Side-chain swaps in a minibinder against a Roadblock/LAMTOR2 domain

The target is a bacterial Roadblock/LAMTOR2 domain-containing protein.

Target sequence: MNKTDQVCQKIVSEFESVLAFGVVDLFSGKILGLFHTIPYFQQDYIDAVVAASVDLFRGKSITRIEALLAEQRGTQPRHLIEEVFMTTQSTYHFMRILPSKNVLVVLITERRISQAKGWSLLRLAMGDIEHVLQAD

Starting binder: SDERELREYLDSIAEKAERKLKGDSDVRTALESIGEDFAEAFNYAAKKYGAPTGEPVEEVEIRVSD

All structures and binding effects here are a prediction model's estimates, presumably reasonable but not measured.

Round 1. The swaps are Leu10Val + Ala30Phe + Ile62Trp. Binder Leu10, in helix 1, has no lasting target contact; Ala30, in helix 2, rests on target Ile65; Ile62, in the strand, meets target Ile81. Given these swaps, the model expects greatly diminished binding and cannot place the binder reliably. Two large rings may overcrowd the interface, though no swap is tested alone.

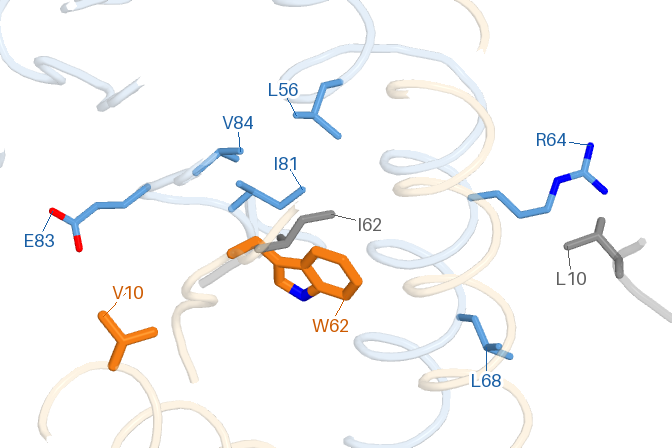
Ile62Trp and Leu10Val with target Leu56, Ile81 and Val84; old side chains are gray, new ones orange and target residues blue. Dashes in these pictures mark polar contacts in a single prediction; a bond that most other predictions lack is treated as absent in the text.

Round 2. Val27Glu replaces a helix 2 residue lying against target Leu69. The mutant is classed as affinity-neutral in the prediction and is not kept. Glutamate still meets Leu69 and adds a salt bridge to target Arg73, perhaps offset by hydrophobic contacts lost elsewhere.

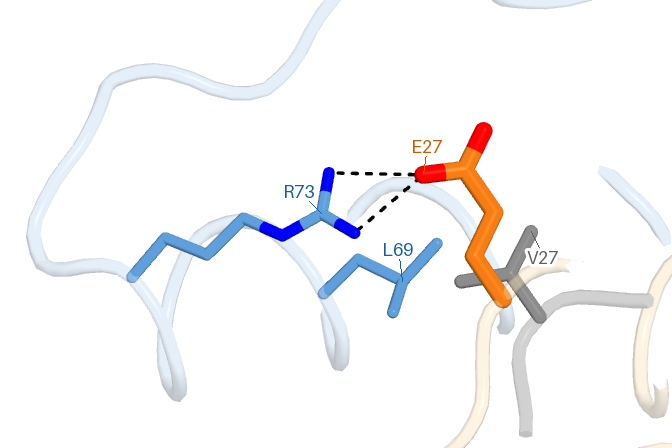
Val27Glu with target Leu69 and Arg73.

Round 3. Tyr49Glu removes a helix 2 ring that covers target Asp44, Tyr45 and Ala48. Set against the best design so far, still the starting one, the variant's predicted affinity comes out even. Glutamate finds no lasting partner, so the ring's contacts appear dispensable.

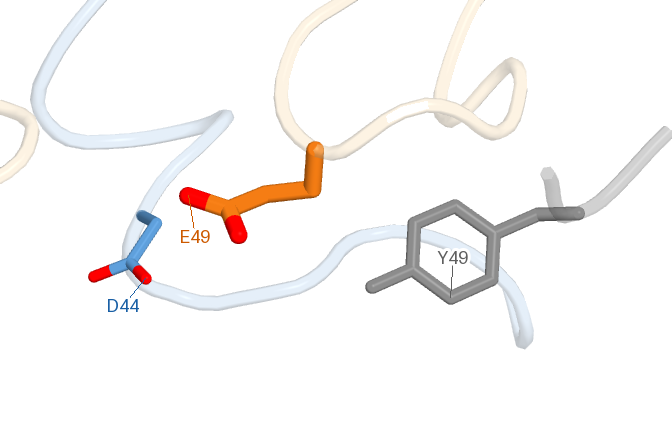
Tyr49Glu with target Asp44, the old binder overlaid on the new pose.

Round 4. Phe38Met alters a helix 2 residue nestled among target Ala52, Leu56, Met86 and Met95. Predicted binding after the swap is reduced. Methionine reaches target Ala52, Ser53 and Leu56 but neither methionine. A flexible chain probably fills this hydrophobic hollow less well than a rigid ring.

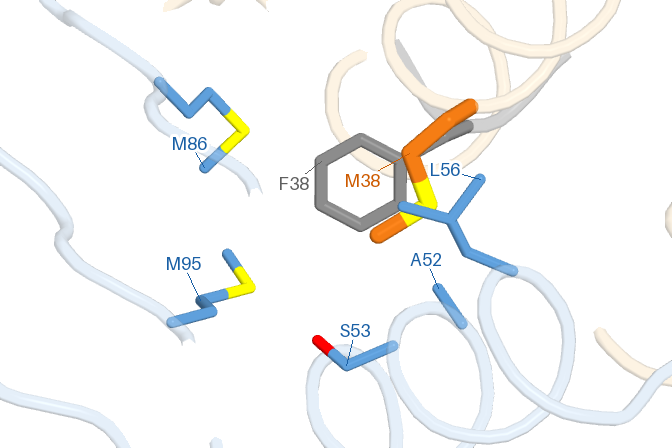
Phe38Met with target Ala52, Ser53, Leu56, Met86 and Met95.

Round 5. Val60Ala shortens a strand residue that only grazes target Val84, Phe85 and Met86. Its computed effect on binding is strongly unfavorable. Alanine still brushes Phe85 and Met86, so the contacts hardly explain the drop. Valine's branched side chain may hold the strand in shape for pairing with the target.

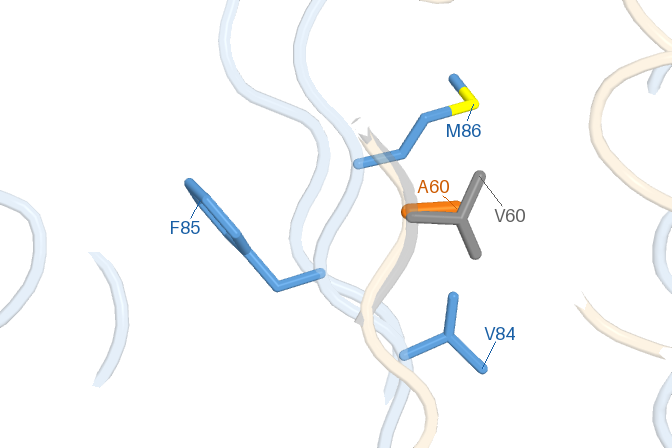
Val60Ala with target Val84, Phe85 and Met86.

Round 6. Pro56Leu changes a loop residue that skims target Thr87, Thr88 and Gln89. Given this swap, the model expects improved binding, and the variant becomes the best design so far. Leucine touches just as lightly, but binder Ala46 and Ala51 now meet target Tyr45, and the Gly54 backbone hydrogen-bonds to target Thr88 as Glu55 lets go of it. Removing proline's backbone constraint plausibly lets the loop resettle.

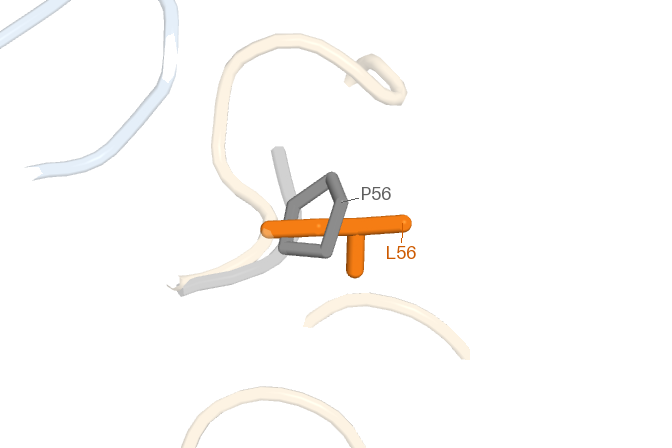
Pro56Leu, with no target residue near enough to draw.

Round 7. The swaps are Val27Glu + Gly54Ser + Val64Lys. Binder Val27 now only brushes target Ile65 and Leu69, the Gly54 backbone bonds to target Thr88, Gln89 and Ser90, and strand residue Val64 lies on target Leu80 and Ile81. The prediction classes the mutant as affinity-neutral, and it is set aside. Glu27 again pairs with target Arg73 and Ser54 adds packing against Gln89, while Lys64 makes only glancing contact. Gains and losses may cancel.

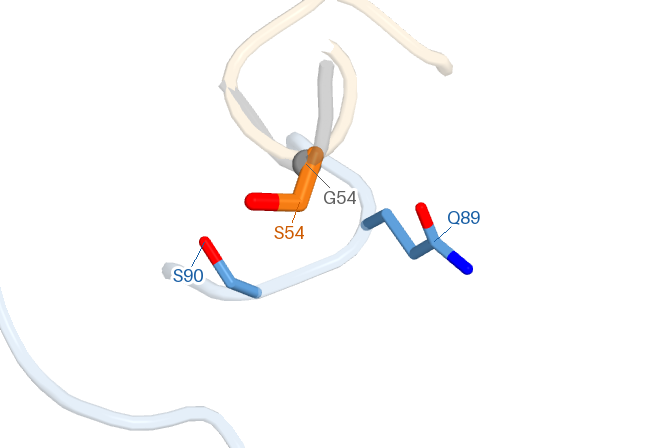
Gly54Ser with target Gln89 and Ser90.

Round 8. The swaps are Asp11Glu + Glu55Arg + Leu56Gln. Binder Asp11 has no regular partner, Glu55 hydrogen-bonds to target Tyr40 and Thr91, and Leu56 skims target residues 87 to 89. Predicted affinity comes out level with the best design so far. Glu11 remains free, Arg55 bonds to target Tyr40 and Ser90, and the Gln56 backbone bonds to Gln89. This suggests that round 6 owed more to losing proline than to gaining leucine.

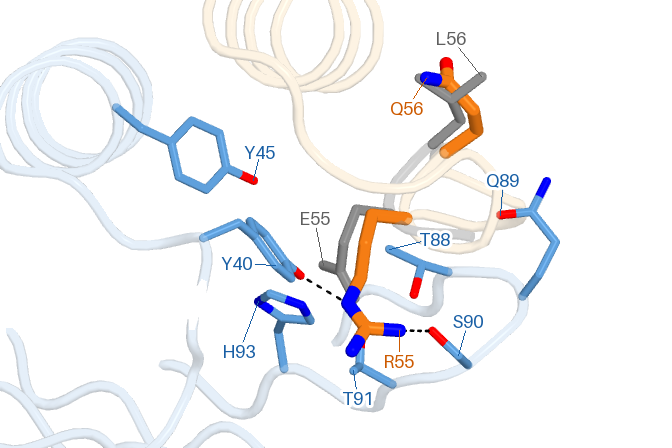
Glu55Arg and Leu56Gln with target Tyr40, Gln89, Ser90 and Thr91.

Round 9. Glu59Lys reverses the charge of a strand residue whose backbone bonds to target Thr87. Modelled binding after the swap is unchanged. Lysine keeps those bonds, which presumably depend little on the side chain.

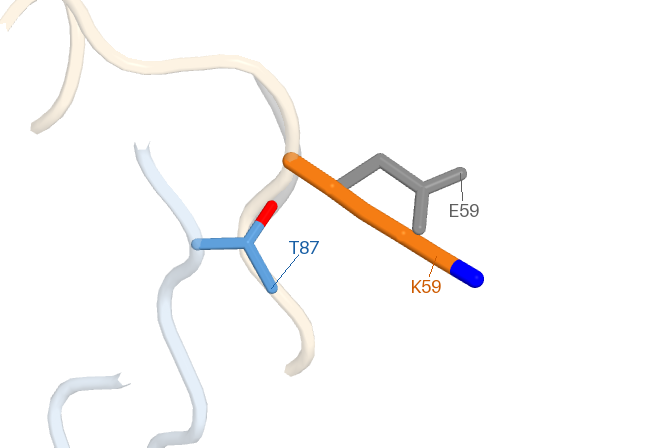
Glu59Lys with target Thr87.

Round 10. Glu55Gln neutralizes the loop residue bonded to target Tyr40 and Thr91. The computed effect on binding is essentially nil. Glutamine keeps both partners and adds target Ser90. These hydroxyl groups can donate or accept hydrogen bonds, which may explain their indifference to charge.

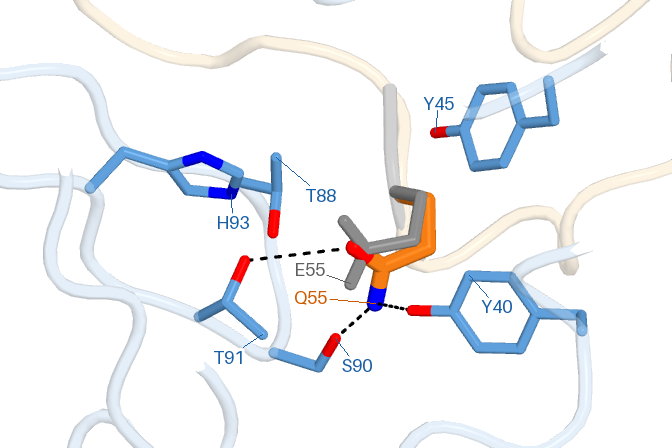
Glu55Gln with target Tyr40, Ser90 and Thr91.

Round 11. The swaps are Glu18Asn + Leu21Phe + Glu59Thr. Binder Glu18 and Leu21, in helix 1, have no persistent target contact, while Glu59 pairs with target Thr87 through its backbone. The model expects binding to be unaltered. Asn18 stays free, Phe21 grazes target Leu68, and Thr59 adds a side-chain hydrogen bond to Thr87. These additions seem too peripheral to matter.

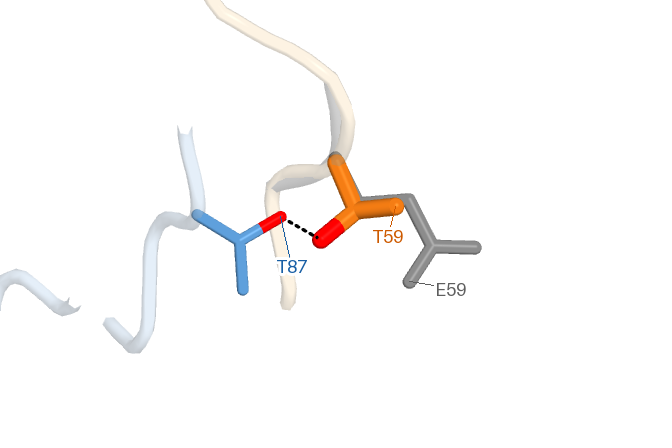
Glu59Thr with target Thr87.

Round 12. The swaps are Ala14Met + Ala30Ser + Tyr49Arg. Binder Ala14, in helix 1, has no stable contact, Ala30 rests on target Ile65, and Tyr49 covers target Asp44, Tyr45 and Ala48. The predicted classification is strongly affinity-reducing. Met14 reaches target Ser61, Ser30 loses Ile65, and Arg49 retains Asp44 and Tyr45. Binder Ile34 also parts from target Ser61 and Ile62, and Phe38 from target Met95. Since position 49 tolerated glutamate, crowding by Met14 or polarity at Ser30 is the likelier cause, but neither is isolated.

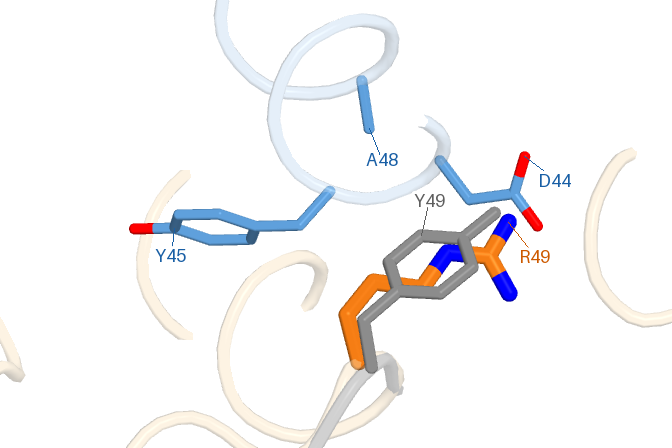
Tyr49Arg with target Asp44, Tyr45 and Ala48.

Round 13. Glu59Ser shortens the strand residue paired with target Thr87. Predicted affinity comes out even with the best design so far, still the Pro56Leu variant. Like threonine, serine keeps the backbone bonds and adds a hydroxyl bond to Thr87, which probably gains little over bonding to water.

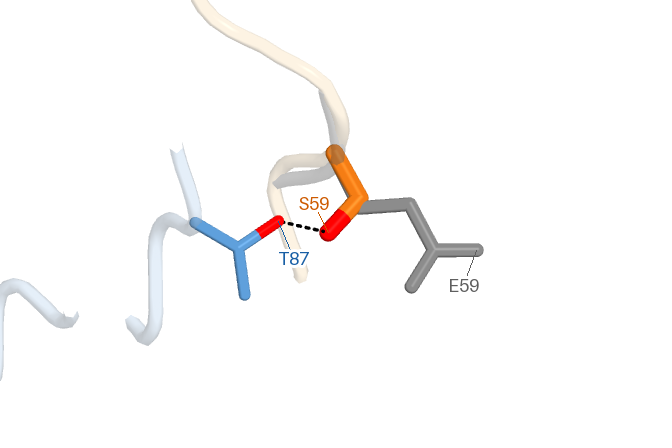
Glu59Ser with target Thr87.

Round 14. Glu58Tyr replaces a strand residue that pairs with the backbone of target Thr87, leans on Thr88 and Gln89, and forms a salt bridge with Arg111. Modelled binding after the swap is reduced. Tyrosine keeps the pairing and extends the packing to Thr87, but offers Arg111 only a neutral hydrogen bond, and binder Glu59 loses a bond to Thr87. The missing charge pair is the likely cost.

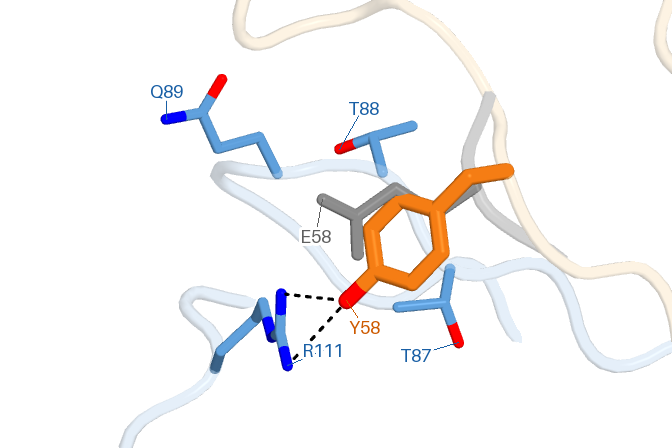
Glu58Tyr with target Thr87, Thr88, Gln89 and Arg111.

Round 15. The swaps are Phe42Leu + Ala51Ile + Gly54Ser. Binder Phe42, in helix 2, sits against target Val49, Met86 and His93; in the loop, Ala51 meets target Tyr40 and Tyr45, and the Gly54 backbone bonds to target residues 88 to 90. The computed effect on binding is favorable, making this the best design so far. Leu42 retains Val49 and Met86 but leaves His93, Ile51 lies against both tyrosines, and Ser54 keeps the backbone bonds while packing against Gln89. Isoleucine may cover the rings more fully than alanine, though the gain can only be assigned to the trio.

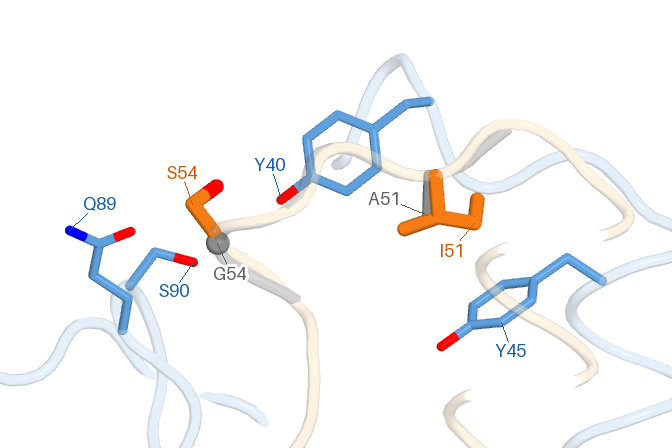
Gly54Ser and Ala51Ile with target Tyr40, Tyr45, Gln89 and Ser90.

Round 16. Phe38Tyr adds a hydroxyl to the binder ring now seated among target Ala52, Ser53, Leu56, Met86 and Met95. The model expects unaltered binding, and phenylalanine stays. Tyrosine hydrogen-bonds to Ser53 and loses Met86. Read alongside round 4, this suggests that the aromatic ring is what counts.

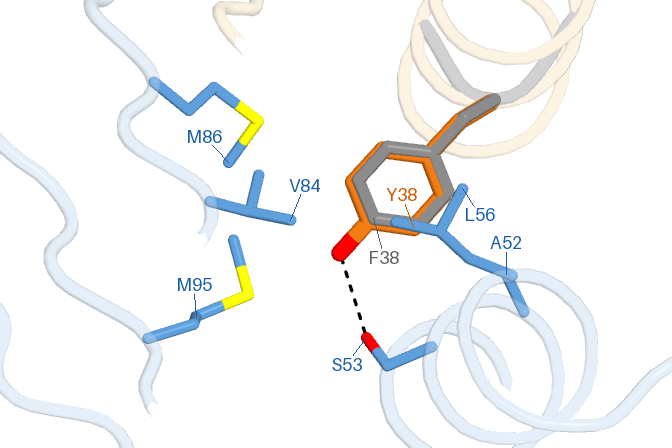
Phe38Tyr with target Ala52, Ser53, Leu56, Met86 and Met95.

Round 17. The swaps are Phe38Tyr + Glu55Asp + Glu61Gln. Binder Phe38 occupies the same hollow, Glu55 rests on target Tyr40 and bonds to Ser90 and Thr91, and Glu61 pairs with the backbone of target Phe85. The mutant is predicted to be affinity-neutral and is not kept. Tyr38 bonds to target Ser53 but leaves both methionines, Asp55 adds bonds to target Tyr40 and Thr88, and Gln61 adds packing against Phe85. Extra polar contacts again seem to bring no net gain.

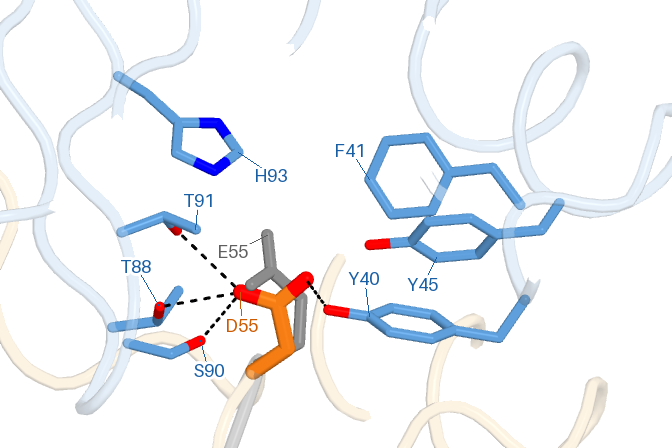
Glu55Asp with target Tyr40, Thr88, Ser90 and Thr91.

The best design overall comes from round 15 and carries Phe42Leu + Ala51Ile + Gly54Ser + Pro56Leu. It is predicted to bind better than the starting design, with a confidently modelled interface.

Final binder: SDERELREYLDSIAEKAERKLKGDSDVRTALESIGEDFAEALNYAAKKYGIPTSELVEEVEIRVSD

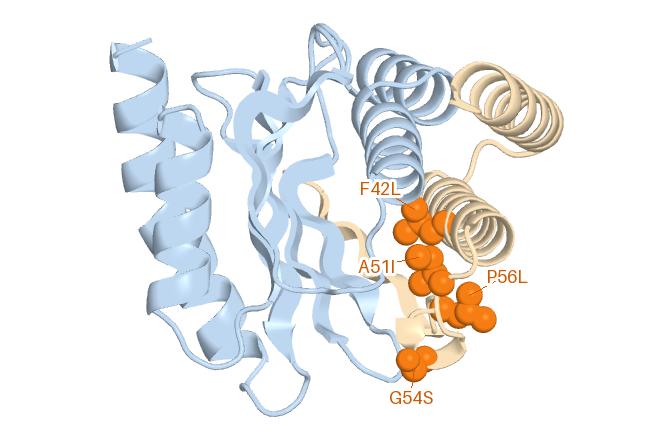
The final complex, with the target pale blue, the binder pale orange and the changed side chains as orange spheres.

Against this target, the predictions favor a hydrophobic helix face beside a paired strand. On the binder helix, that means an aromatic ring at 38 near target Ala52 and Leu56, a nonpolar residue at 42 against target Val49 and Met86, and Ala30 and Ile34 against target Ile65. The binder strand pairs with the target's backbone along residues 80 to 87, and does best with valine retained at 60 and glutamate at 58 facing target Arg111. In the connecting loop, the favored design combines Ile51 against target Tyr40 and Tyr45, Ser54 beside target Gln89, and a residue other than proline at 56.

Binder positions 55 and 59 accept varied polar side chains, and 27 and 49 tolerate glutamate, all without predicted gain. The predictions argue against methionine at 38, alanine at 60 and tyrosine at 58. They also advise caution with bulky or polar replacements at 30 and with added bulk at 14 or 62, although those swaps fared badly only in combinations.